Engineer: The target is PE-PGRS virulence associated protein: MELGMIIPNVMLGGIPIVIHGGAPQCQYQAVDGGVERLRLSGGAAVQMTHWRKTAITISGSGWIGTGMLGLDFDSPLELRCNASLGVSGRTAADRVFTIPGEVRPDAGPWGLALVGREWVRTDVSSAGQVITVSEIPGAQLYRVEWWPLFHVFASIPPEALDSSNNSRTWQIVAEEI

The starting antibody Fv, numbered sequentially along each chain, is: VH: QVQLQESGPGLVKPSETLSLTCTVSGFLIGYYDWHWVRQAPGKGLEWLGVIFIEGRTDYNTPFTSRLTISVDTSKNQFSLKLSSVTAADTAVYYCARSFNMVLDHWGQGTLVTVSS VL: EIVLTQSPDFQSVTPKEKVTITCRASQSRIYFLHWYQQKPDQSPKLLIKHATKLESGIPSRFSGSGSGTDFTLTINSLEAEDAATYYCQQGDKYPWTFGQGTKLEIK

Predicted starting complex, target first:
């Protein structure tokens, strides 16, 4: 995503994560255990989905600042992320999308249209989690992207809290409640 | 000591714009989200809107056309403007800070009366 | 919009008794449910955050419980200074919303 957008700060529990070396990096993974697959007598598969949750890894280096000392990591925390998620249509007719999950409240979703070989930003309109992307002449495909919001329990490594940490890397691990 | 203080005119004429400022001390305004809440006399609390750290706003549905919240980081202040007021807008107006999705600090409130 | 319904609207109570106030949300999976106390001519004061966490400086006779859609504020051994209006508030989804309030008076 390099369309001239200002990428927001990662915010954990209402506190922005600001580090000397730039913005921290978010990565998303599925949490194991919520999905089962069973084989029937004829070899057909049935998938049983009990739950789907996301694990978030926030990577950075150096001291994260004093704001995090006041967080209660035994409580649920709001996590506003800085790595986008997206959904794409299959054809130029697909301009209506449902966002699976929550969008961070301080930066709305955006639309993209594939025109030629380039993704061009375009307007969206929203009704809840349903996003309609504005038509662009010549567009072959449309896409919606967003920065996600999660409600998590998180842990923060001691290296991130160390005020003498100049350059050592760390990872904050968060799991969706 | 009070850390959030509302200020502005206590009397506003119908159809005019209600304008309030919240002066924040003891906190840097750029680290938190800032809210306005109001309470009509004898009534409950009504959330009006928020300005987020990055400058985006979100307003309660009835106010989307009339409400503007803004921030002045150089003065450590944020402001509310509510246009086209009527008597129904008479209320005590509170500014508040949120931290981890809870309103943990409130101003003292200022009564604004909409009357001819 | 998430609607919060408190019960009761009003209660007249005797000192030293236990008081229970409930808050029901119109949607499930509410994690950021808070309780505020408001005395006459004062701003609201945070009592309980995240359903169960007592705010620093609040007396231990206050407690919160519940999850999902049903939440409870409890005052064990009521004191005269607890006469106030109590509000629940959800911070899970914008617009943020408050319950209609529960007024407690001392007999």
């Amino acid at each position: 995503m390099e369309l001239g957008m200002i990428i927001p700060n990662v915010m954990l529990g209402g506190i922005p994560i600001v580090i000397h070396g730039g913005a921290p990096q978010c990565q998303y993974q599925a949490v194991d255990g919520g999905v089962e697959r069973l084989r029937l007598s004829g070899g057909a598969a049935v998938q049983m989905t009990h739950w789907r949750k996301t694990a978030i890894t926030i990577s950075g280096s150096g001291w994260i600042g004093t704001g995090m000392l006041g967080l209660d990591f035994d409580s649920p925390l709001e996590l506003r992320c800085n790595a986008s998620l997206g959904v794409s249509g299959r054809t130029a007719a697909d301009r209506v999308f449902t966002i699976p999950g929550e969008v961070r409240p301080d930066a709305g979703p955006w639309g993209l249209a594939l025109v030629g070989r380039e993704w061009v930003r375009t307007d969206v309109s929203s009704a809840g989690q349903v996003i309609t992307v504005s038509e662009i002449p010549g567009a072959q495909l449309y896409r919606v992207e967003w920065w996600p919001l999660f409600h998590v329990f998180a842990s923060i490594p001691p290296e991130a809290l160390d005020s003498s940490n100049n350059s050592r890397t760390w990872q904050i691990v968060a799991e969706e409640i | 000591q009070v850390q959030l203080q509302e200020s502005g005119p206590g009397l506003v004429k119908p159809s005019e714009t209600l304008s309030l400022t919240c002066t924040v001390s003891g906190f840097l305004i750029g680290y938190y989200d800032w809210h306005w809440v109001r309470q009509a006399p004898g009534k409950g609390l009504e959330w009006l809107g928020v300005i987020f750290i990055e400058g985006r706003t979100d307003y309660n549905t009835p106010f989307t056309s009339r409400l503007t919240i803004s921030v002045d980081t150089s003065k450590n202040q944020f402001s509310l403007k509510l246009s086209s007021v009527t008597a129904a807008d008479t209320a005590v107006y509170y500014c508040a800070r949120s931290f981890n999705m809870v309103l943990d600090h409130w101003g003292q409130g200022t009564l604004v009366t909409v009357s001819s | 919009e998430i609607v919060l319904t408190q019960s009761p609207d009003f209660q007249s109570v005797t000192p030293k008794e236990k008081v229970t106030i409930t808050c029901r949300a119109s949607q499930s999976r509410i994690y950021f449910l808070h309780w505020y106390q408001q005395k006459p001519d004062q701003s609201p004061k945070l009592l309980i955050k995240h359903a169960t966490k007592l705010e620093s400086g609040i007396p231990s006779r206050f407690s919160g419980s519940g999850s999902g859609t049903d939440f409870t504020l409890t005052i064990n051994s009521l004191e005269a200074e607890d006469a106030a209006t109590y509000y629940c508030q959800q911070g899970d989804k914008y617009p943020w919303t408050f319950g209609q309030g529960t007024k407690l008076e001392i007999k």

None of these binders has been made or tested, so all structures and binding effects are predictions.

The first trial is heavy p.Phe52Val. What does it do?

Analyst: Heavy Phe52, in CDR-H2, rests against target Pro105 and Asp106. With valine there, the design is expected to be a weaker binder. No reliable pose emerges, but a short, branched side chain probably cannot cover the surface that the ring does.

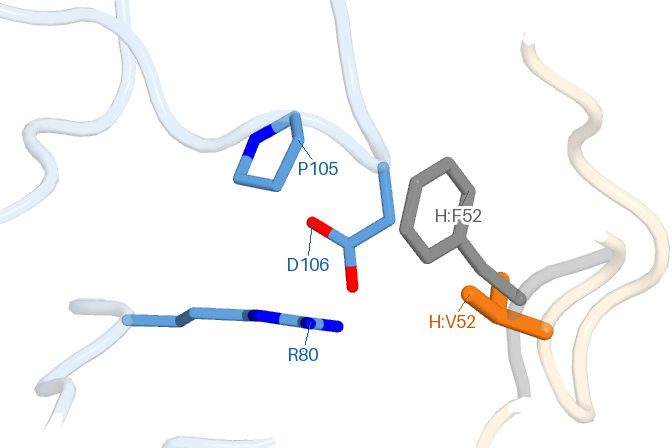
Heavy p.Phe52Val is overlaid on the parent pose near target Arg80, Pro105 and Asp106, with the old side chain gray, the new one orange and target residues blue. In every panel, a dashed line is a polar contact in that particular model; a bond that most other predictions lack is treated as absent in the text.

Engineer: What about heavy p.Asp33Met, in CDR-H1?

Analyst: The aspartate forms a salt bridge with target Arg80. This variant is expected to be a weaker binder than the parent sequence. Its placement is uncertain, though a neutral methionine cannot pair with the arginine's charge, which may explain the loss.

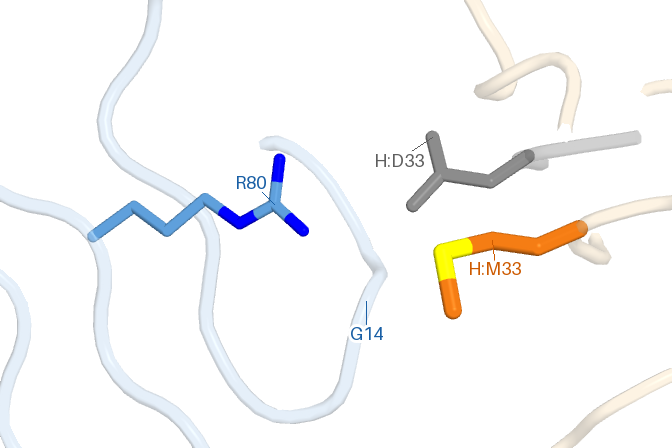
Heavy p.Asp33Met is shown with target Gly14 and Arg80.

Engineer: How do heavy p.Glu54Phe, heavy p.Asn100Tyr and light p.His50Ser fare together?

Analyst: Heavy Glu54, in CDR-H2, touches target Pro8 and lies near the like charge of Asp106. Heavy Asn100, in CDR-H3, contacts target Gly13 and Leu77 and hydrogen bonds to the backbone of Gly13, Pro76 and Glu78. Light His50, in CDR-L2, grazes target Ser75 and Pro76.

The combination is expected to be a weaker binder, and it has no dependable pose. A bulky tyrosine might disrupt the asparagine's bonds, but no single edit can be blamed.

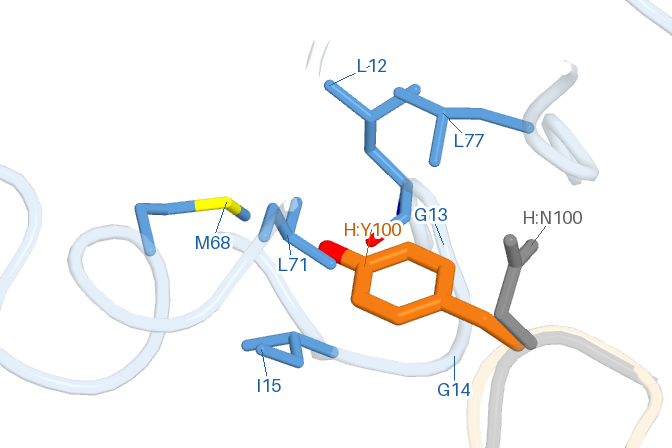
Heavy p.Asn100Tyr is overlaid on the parent pose among target Leu12, Gly13, Gly14, Ile15, Met68, Leu71 and Leu77.

Engineer: And heavy p.Phe52Leu?

Analyst: This again replaces the ring lying on target Pro105 and Asp106, and a weaker binder is expected. The leucine's contacts cannot be assigned with confidence. Since valine and leucine both fall short, hydrophobicity alone seems insufficient; a flat aromatic face often fits well against proline.

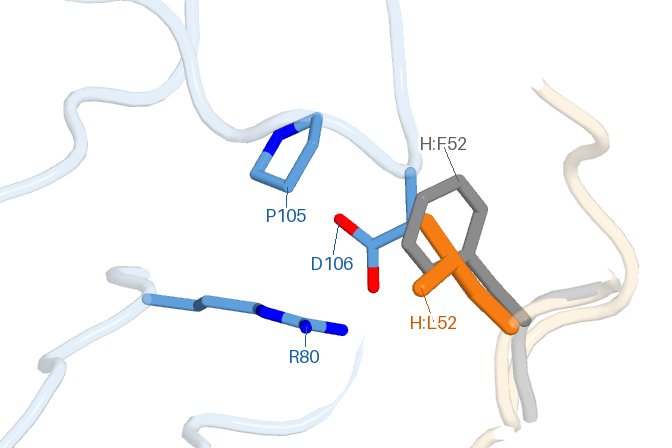
Heavy p.Phe52Leu is overlaid on the parent pose beside target Arg80, Pro105 and Asp106.

Engineer: What happens with heavy p.Met101His, in CDR-H3?

Analyst: The methionine lies against target Glu78 and His151. The histidine variant is expected to be a weaker binder, so the starting design remains the parent sequence. Without a trustworthy pose, I can only suggest that a rigid, polar ring fits here less well than a nonpolar chain.

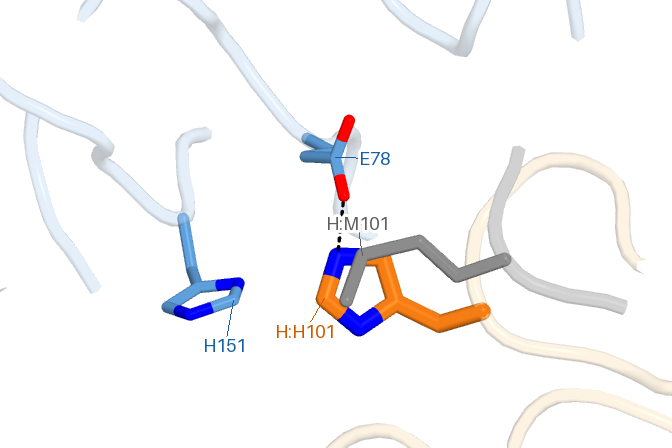
Heavy p.Met101His appears with target Glu78 and His151.

Engineer: What does light p.Ala51Val do?

Analyst: This CDR-L2 alanine has no consistent contact with the target. The edited design is expected to be a stronger binder and becomes the parent sequence. Valine makes no consistent contact either, although heavy Arg56 now touches target Gly108. The contacts do not explain how the edit helps.

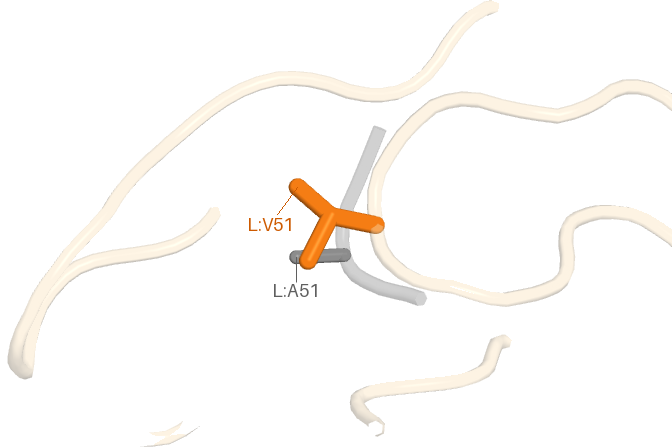
Light p.Ala51Val is shown with no target residue near enough to draw.

Engineer: Next is heavy p.Glu54Tyr. How does it compare?

Analyst: In the current parent sequence, the glutamate only brushes target Pro8 and Asp106. With tyrosine, the design is expected to be a much stronger binder, and the edit is carried forward.

Tyrosine packs against both residues and hydrogen bonds to the backbone of target Asn9. Nearby, heavy Ile53 gains contact with target Asp106, and heavy Arg56 bonds to the backbone of target Gly108. The benefit probably combines better packing, added hydrogen bonds and removal of a negative charge beside an aspartate.

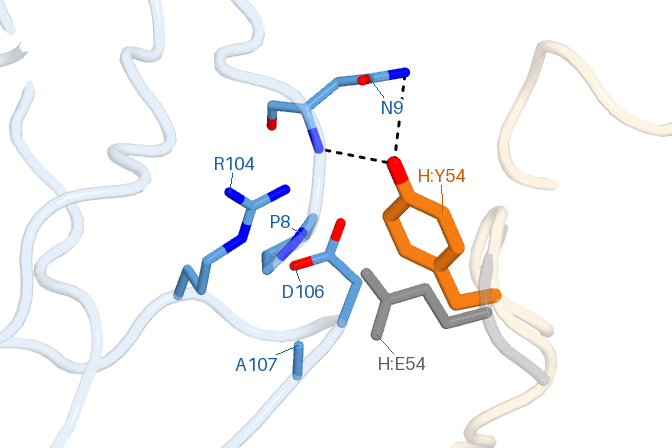
Heavy p.Glu54Tyr is shown among target Pro8, Asn9, Arg104, Asp106 and Ala107.

Engineer: In the same loop, what about heavy p.Arg56Gly?

Analyst: The arginine lies along target Asp106 and Ala107, besides bonding to the Gly108 backbone. The result is expected to be a weaker binder. Glycine keeps only a faint contact with target Asp106, so the cost likely comes from lost packing and hydrogen bonding, perhaps with a looser loop.

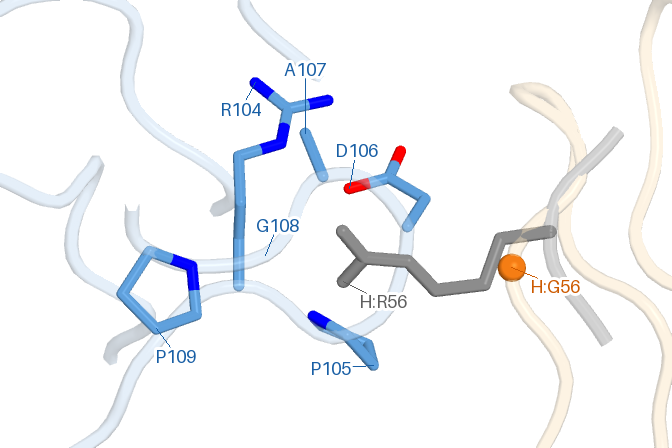
Heavy p.Arg56Gly appears beside the target stretch from Arg104 to Pro109.

Engineer: And light p.Arg29Asp, in CDR-L1?

Analyst: That arginine sits near another positive charge, target Lys53. Predicted binding is about the same, and the parent sequence stays. The aspartate finds no steady partner, which suggests that this position is too loosely engaged for its charge to matter much.

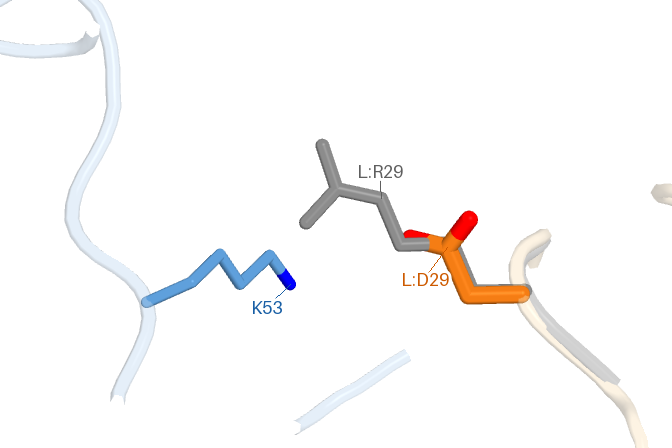
Light p.Arg29Asp is shown with target Lys53.

Engineer: What follows from heavy p.Tyr54Asn?

Analyst: The tyrosine covers target Pro8 and Asp106 and bonds to the Asn9 backbone. Here a much weaker binder is expected. Asparagine still touches target Asp106 and bonds to its backbone, but the Pro8 and Asn9 contacts disappear. Heavy Ile53 also loses target Asp106, and heavy Arg56 loses its bond to target Gly108.

A salt bridge gained between light Lys93 and target Glu102 apparently cannot compensate. The large ring seems both to fill this site and to support its neighbours.

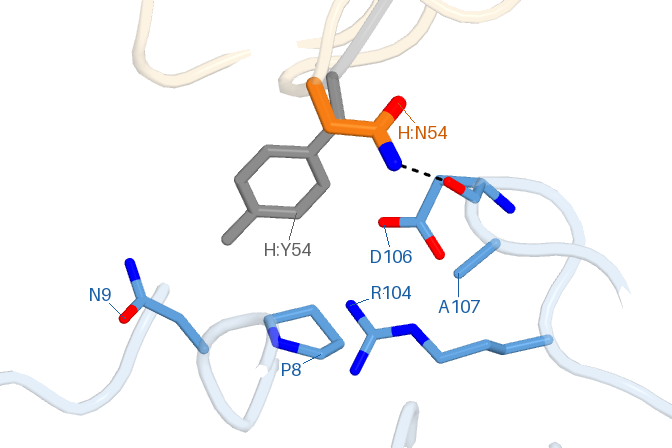
Heavy p.Tyr54Asn is drawn with target Pro8, Asn9, Arg104, Asp106 and Ala107.

Engineer: How about heavy p.Tyr54Phe?

Analyst: This removes only the hydroxyl from the side chain contacting target Pro8, Asn9 and Asp106. The variant is expected to be a weaker binder. Phenylalanine preserves the packing on Pro8 and Asp106 but lacks the bond to Asn9. Because the drop is smaller than with asparagine, both ring and hydroxyl probably contribute.

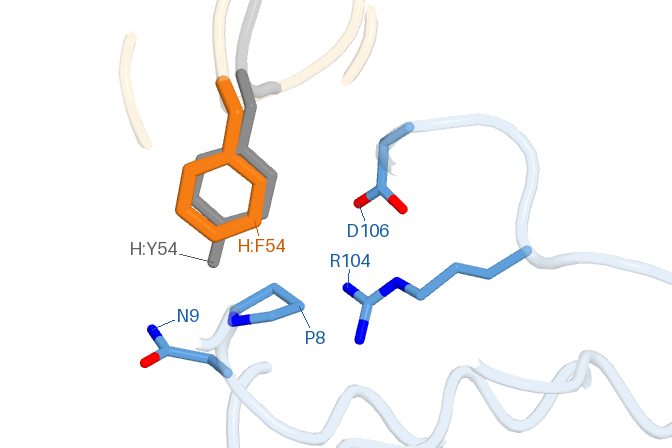
Heavy p.Tyr54Phe is drawn with target Pro8, Asn9, Arg104 and Asp106.

Engineer: What comes of combining heavy p.Asp33Lys, p.Ile53Pro and p.Arg56Lys?

Analyst: Heavy Asp33 pairs with target Arg80, heavy Ile53 touches target Met11 and Asp106, and heavy Arg56 engages target Asp106 through Gly108. The design is expected to be a comparable binder, and the edits are not kept.

The pose shifts, however. Heavy Lys33 pairs with target Glu102, heavy Pro53 meets target Pro105, and heavy Lys56 makes a backbone hydrogen bond with target Ser126. Heavy Phe52 moves onto target Glu102, heavy Tyr54 leaves target Pro8, and heavy Tyr31 picks up target Arg80 and Asp106. New contacts seem to offset lost ones, so this says little about each edit in the original pose.

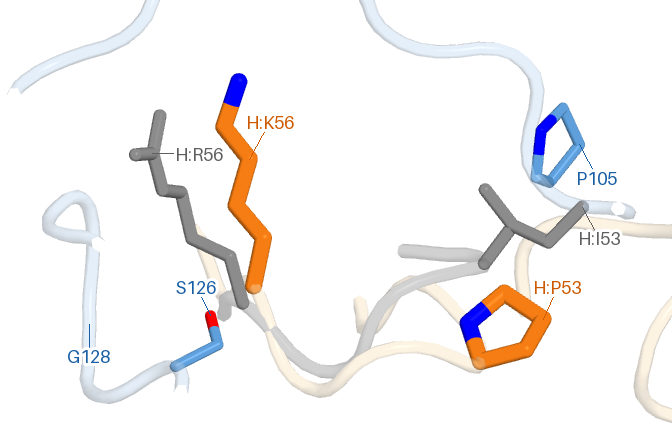
Heavy p.Arg56Lys and p.Ile53Pro appear near target Pro105, Ser126 and Gly128, with the parent binder overlaid on the new pose.

Engineer: And heavy p.Phe99Leu and p.Met101Leu together with light p.Asp92Asn?

Analyst: In CDR-H3, heavy Phe99 contacts target Gly14, Ile15 and Leu71, while heavy Met101 contacts target Glu78 and His151. Light Asp92, in CDR-L3, just reaches target His151. This design is expected to be a stronger binder, and all three edits enter the parent sequence.

Heavy Leu99 retains only target Gly14, heavy Leu101 retains only target Glu78, and light Asn92 still skims target His151. These reduced contacts do not account for the gain, and no edit can be credited individually.

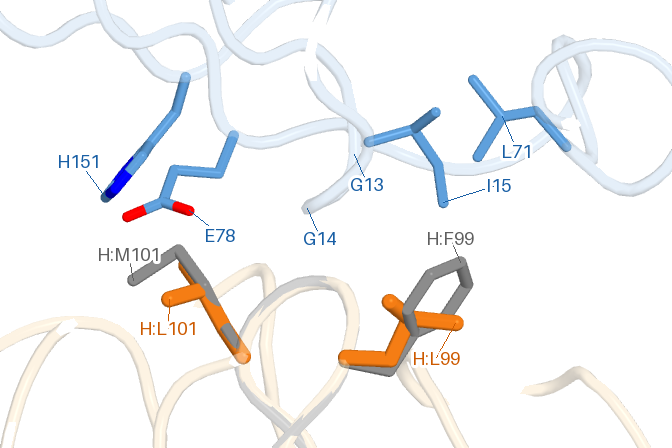
Heavy p.Phe99Leu and p.Met101Leu are shown with target Gly13, Gly14, Ile15, Leu71, Glu78 and His151.

Engineer: What does light p.Tyr31Met change?

Analyst: This CDR-L1 tyrosine rests on target Pro76 and Ile177. Neither a stronger nor a weaker binder is expected, so tyrosine stays. Methionine keeps target Ile177 and trades Pro76 for His151. Elsewhere, heavy Asn100 gains a bond between its backbone and that of target Gly13, and light Lys53 packs against target Asp72. The changes appear to balance out.

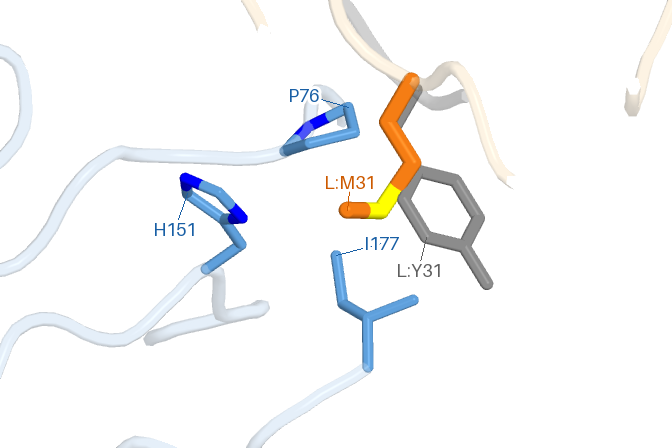
Light p.Tyr31Met appears with target Pro76, His151 and Ile177.

Engineer: And light p.Tyr31His?

Analyst: Starting from the same contacts with target Pro76 and Ile177, the variant is expected to be about as strong a binder as the parent sequence, which is retained. Histidine touches both residues too, suggesting that several fairly large side chains can cover this patch.

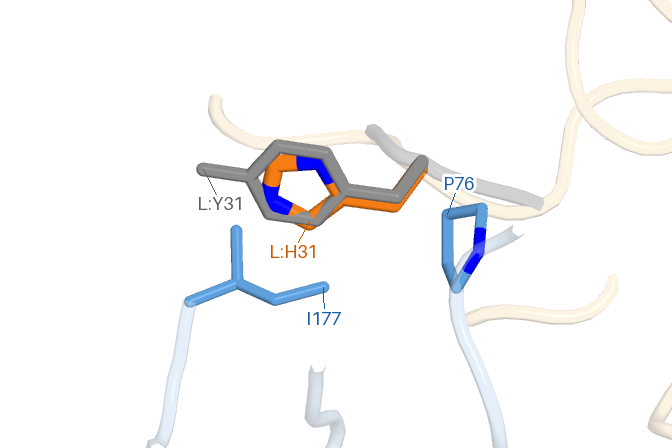
Light p.Tyr31His appears with target Pro76 and Ile177.

Engineer: How does the trial with heavy p.Arg56Asn, heavy p.Asn100Arg and light p.Tyr31Phe turn out?

Analyst: Heavy Arg56 engages target Asp106 through Gly108. Heavy Asn100 sits against target Gly13 and Leu77 and bonds to the backbone of Pro76 and Glu78. Light Tyr31 touches target Pro76 and Ile177. Together, the edits are expected to give a much weaker binder.

Heavy Asn56 keeps the arginine's contacts and adds a bond to the target Pro105 backbone, and light Phe31 keeps both partners. Heavy Arg100, however, loses the asparagine's bonds and only skims the target around Gly13 and Leu71. Heavy Ile53, heavy Leu99 and light His50 also lose packing, though heavy Tyr54 gains target Ala107. The contacts make heavy position 100 the likeliest cause, but its edit is not isolated.

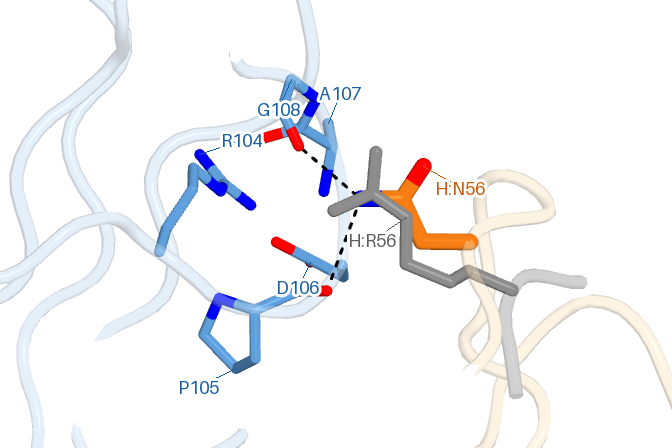
Heavy p.Arg56Asn is shown beside target Arg104 through Gly108.

Engineer: What about heavy p.Phe52Arg, p.Tyr54Thr and p.Leu99Asn?

Analyst: Heavy Phe52 lies on target Pro105 and Asp106, heavy Tyr54 engages target Pro8, Asn9 and Asp106, and heavy Leu99 touches target Gly14. The variant is expected to be a far weaker binder, and it cannot be placed reliably. Replacing two aromatic rings and a leucine with polar side chains plausibly removes important packing, though their shares cannot be separated.

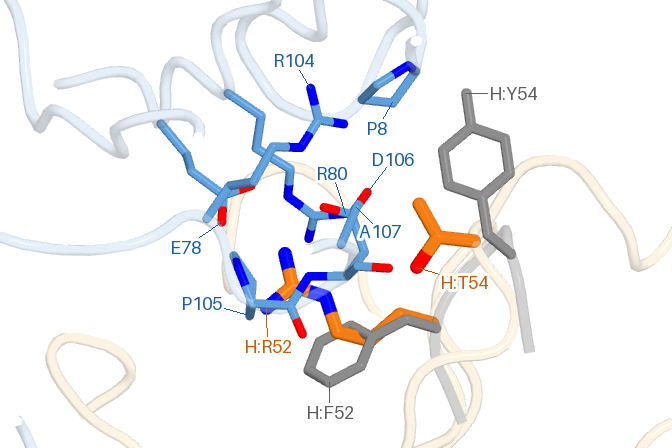
Heavy p.Tyr54Thr and p.Phe52Arg are overlaid on the parent pose near target Pro8, Glu78, Arg80 and Arg104 through Ala107.

Engineer: Which design is best overall?

Analyst: It carries heavy p.Glu54Tyr, p.Phe99Leu and p.Met101Leu with light p.Ala51Val and p.Asp92Asn. It is expected to be a much stronger binder than the start, and its interface is predicted with confidence.

Its sequence is: VH: QVQLQESGPGLVKPSETLSLTCTVSGFLIGYYDWHWVRQAPGKGLEWLGVIFIYGRTDYNTPFTSRLTISVDTSKNQFSLKLSSVTAADTAVYYCARSLNLVLDHWGQGTLVTVSS VL: EIVLTQSPDFQSVTPKEKVTITCRASQSRIYFLHWYQQKPDQSPKLLIKHVTKLESGIPSRFSGSGSGTDFTLTINSLEAEDAATYYCQQGNKYPWTFGQGTKLEIK

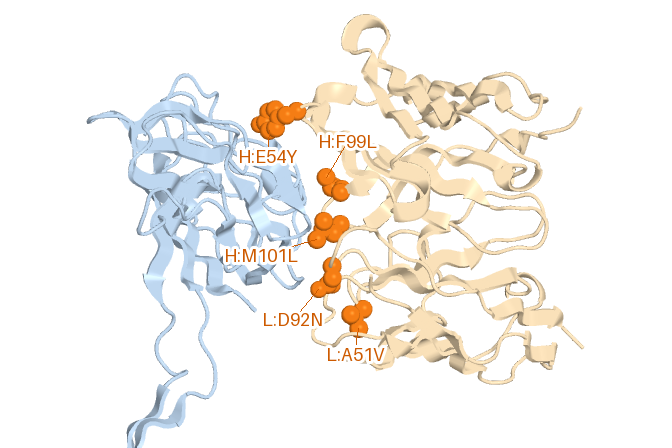
The whole final complex shows the target in pale blue and the binder in pale orange, with side chains that differ from the start as orange spheres.

Engineer: So what does this target want from a binder?

Analyst: The predictions favor an aromatic CDR-H2 against the target loops bearing Pro8 and Pro105. That means phenylalanine at heavy 52 and, most clearly, tyrosine at heavy 54, where it reaches the target Asn9 backbone. Heavy 56 benefits from a side chain that packs and hydrogen bonds, as arginine does. In this pose, aspartate at heavy 33 suits target Arg80.

In CDR-H3, they favor a small hydrogen-bonding asparagine at heavy 100 between two leucines, though that evidence comes from combined edits. Valine is preferred at light 51 for unclear reasons, while light 29 and 31 tolerate the single edits tried. Light Phe32, Lys53 and Tyr94 also contact the target, but no trial probes them.

The predictions argue against aliphatic replacements at heavy 52, acidic or small polar residues at heavy 54, glycine at heavy 56, methionine at heavy 33, histidine at heavy 101 and, more tentatively, bulky residues at heavy 100.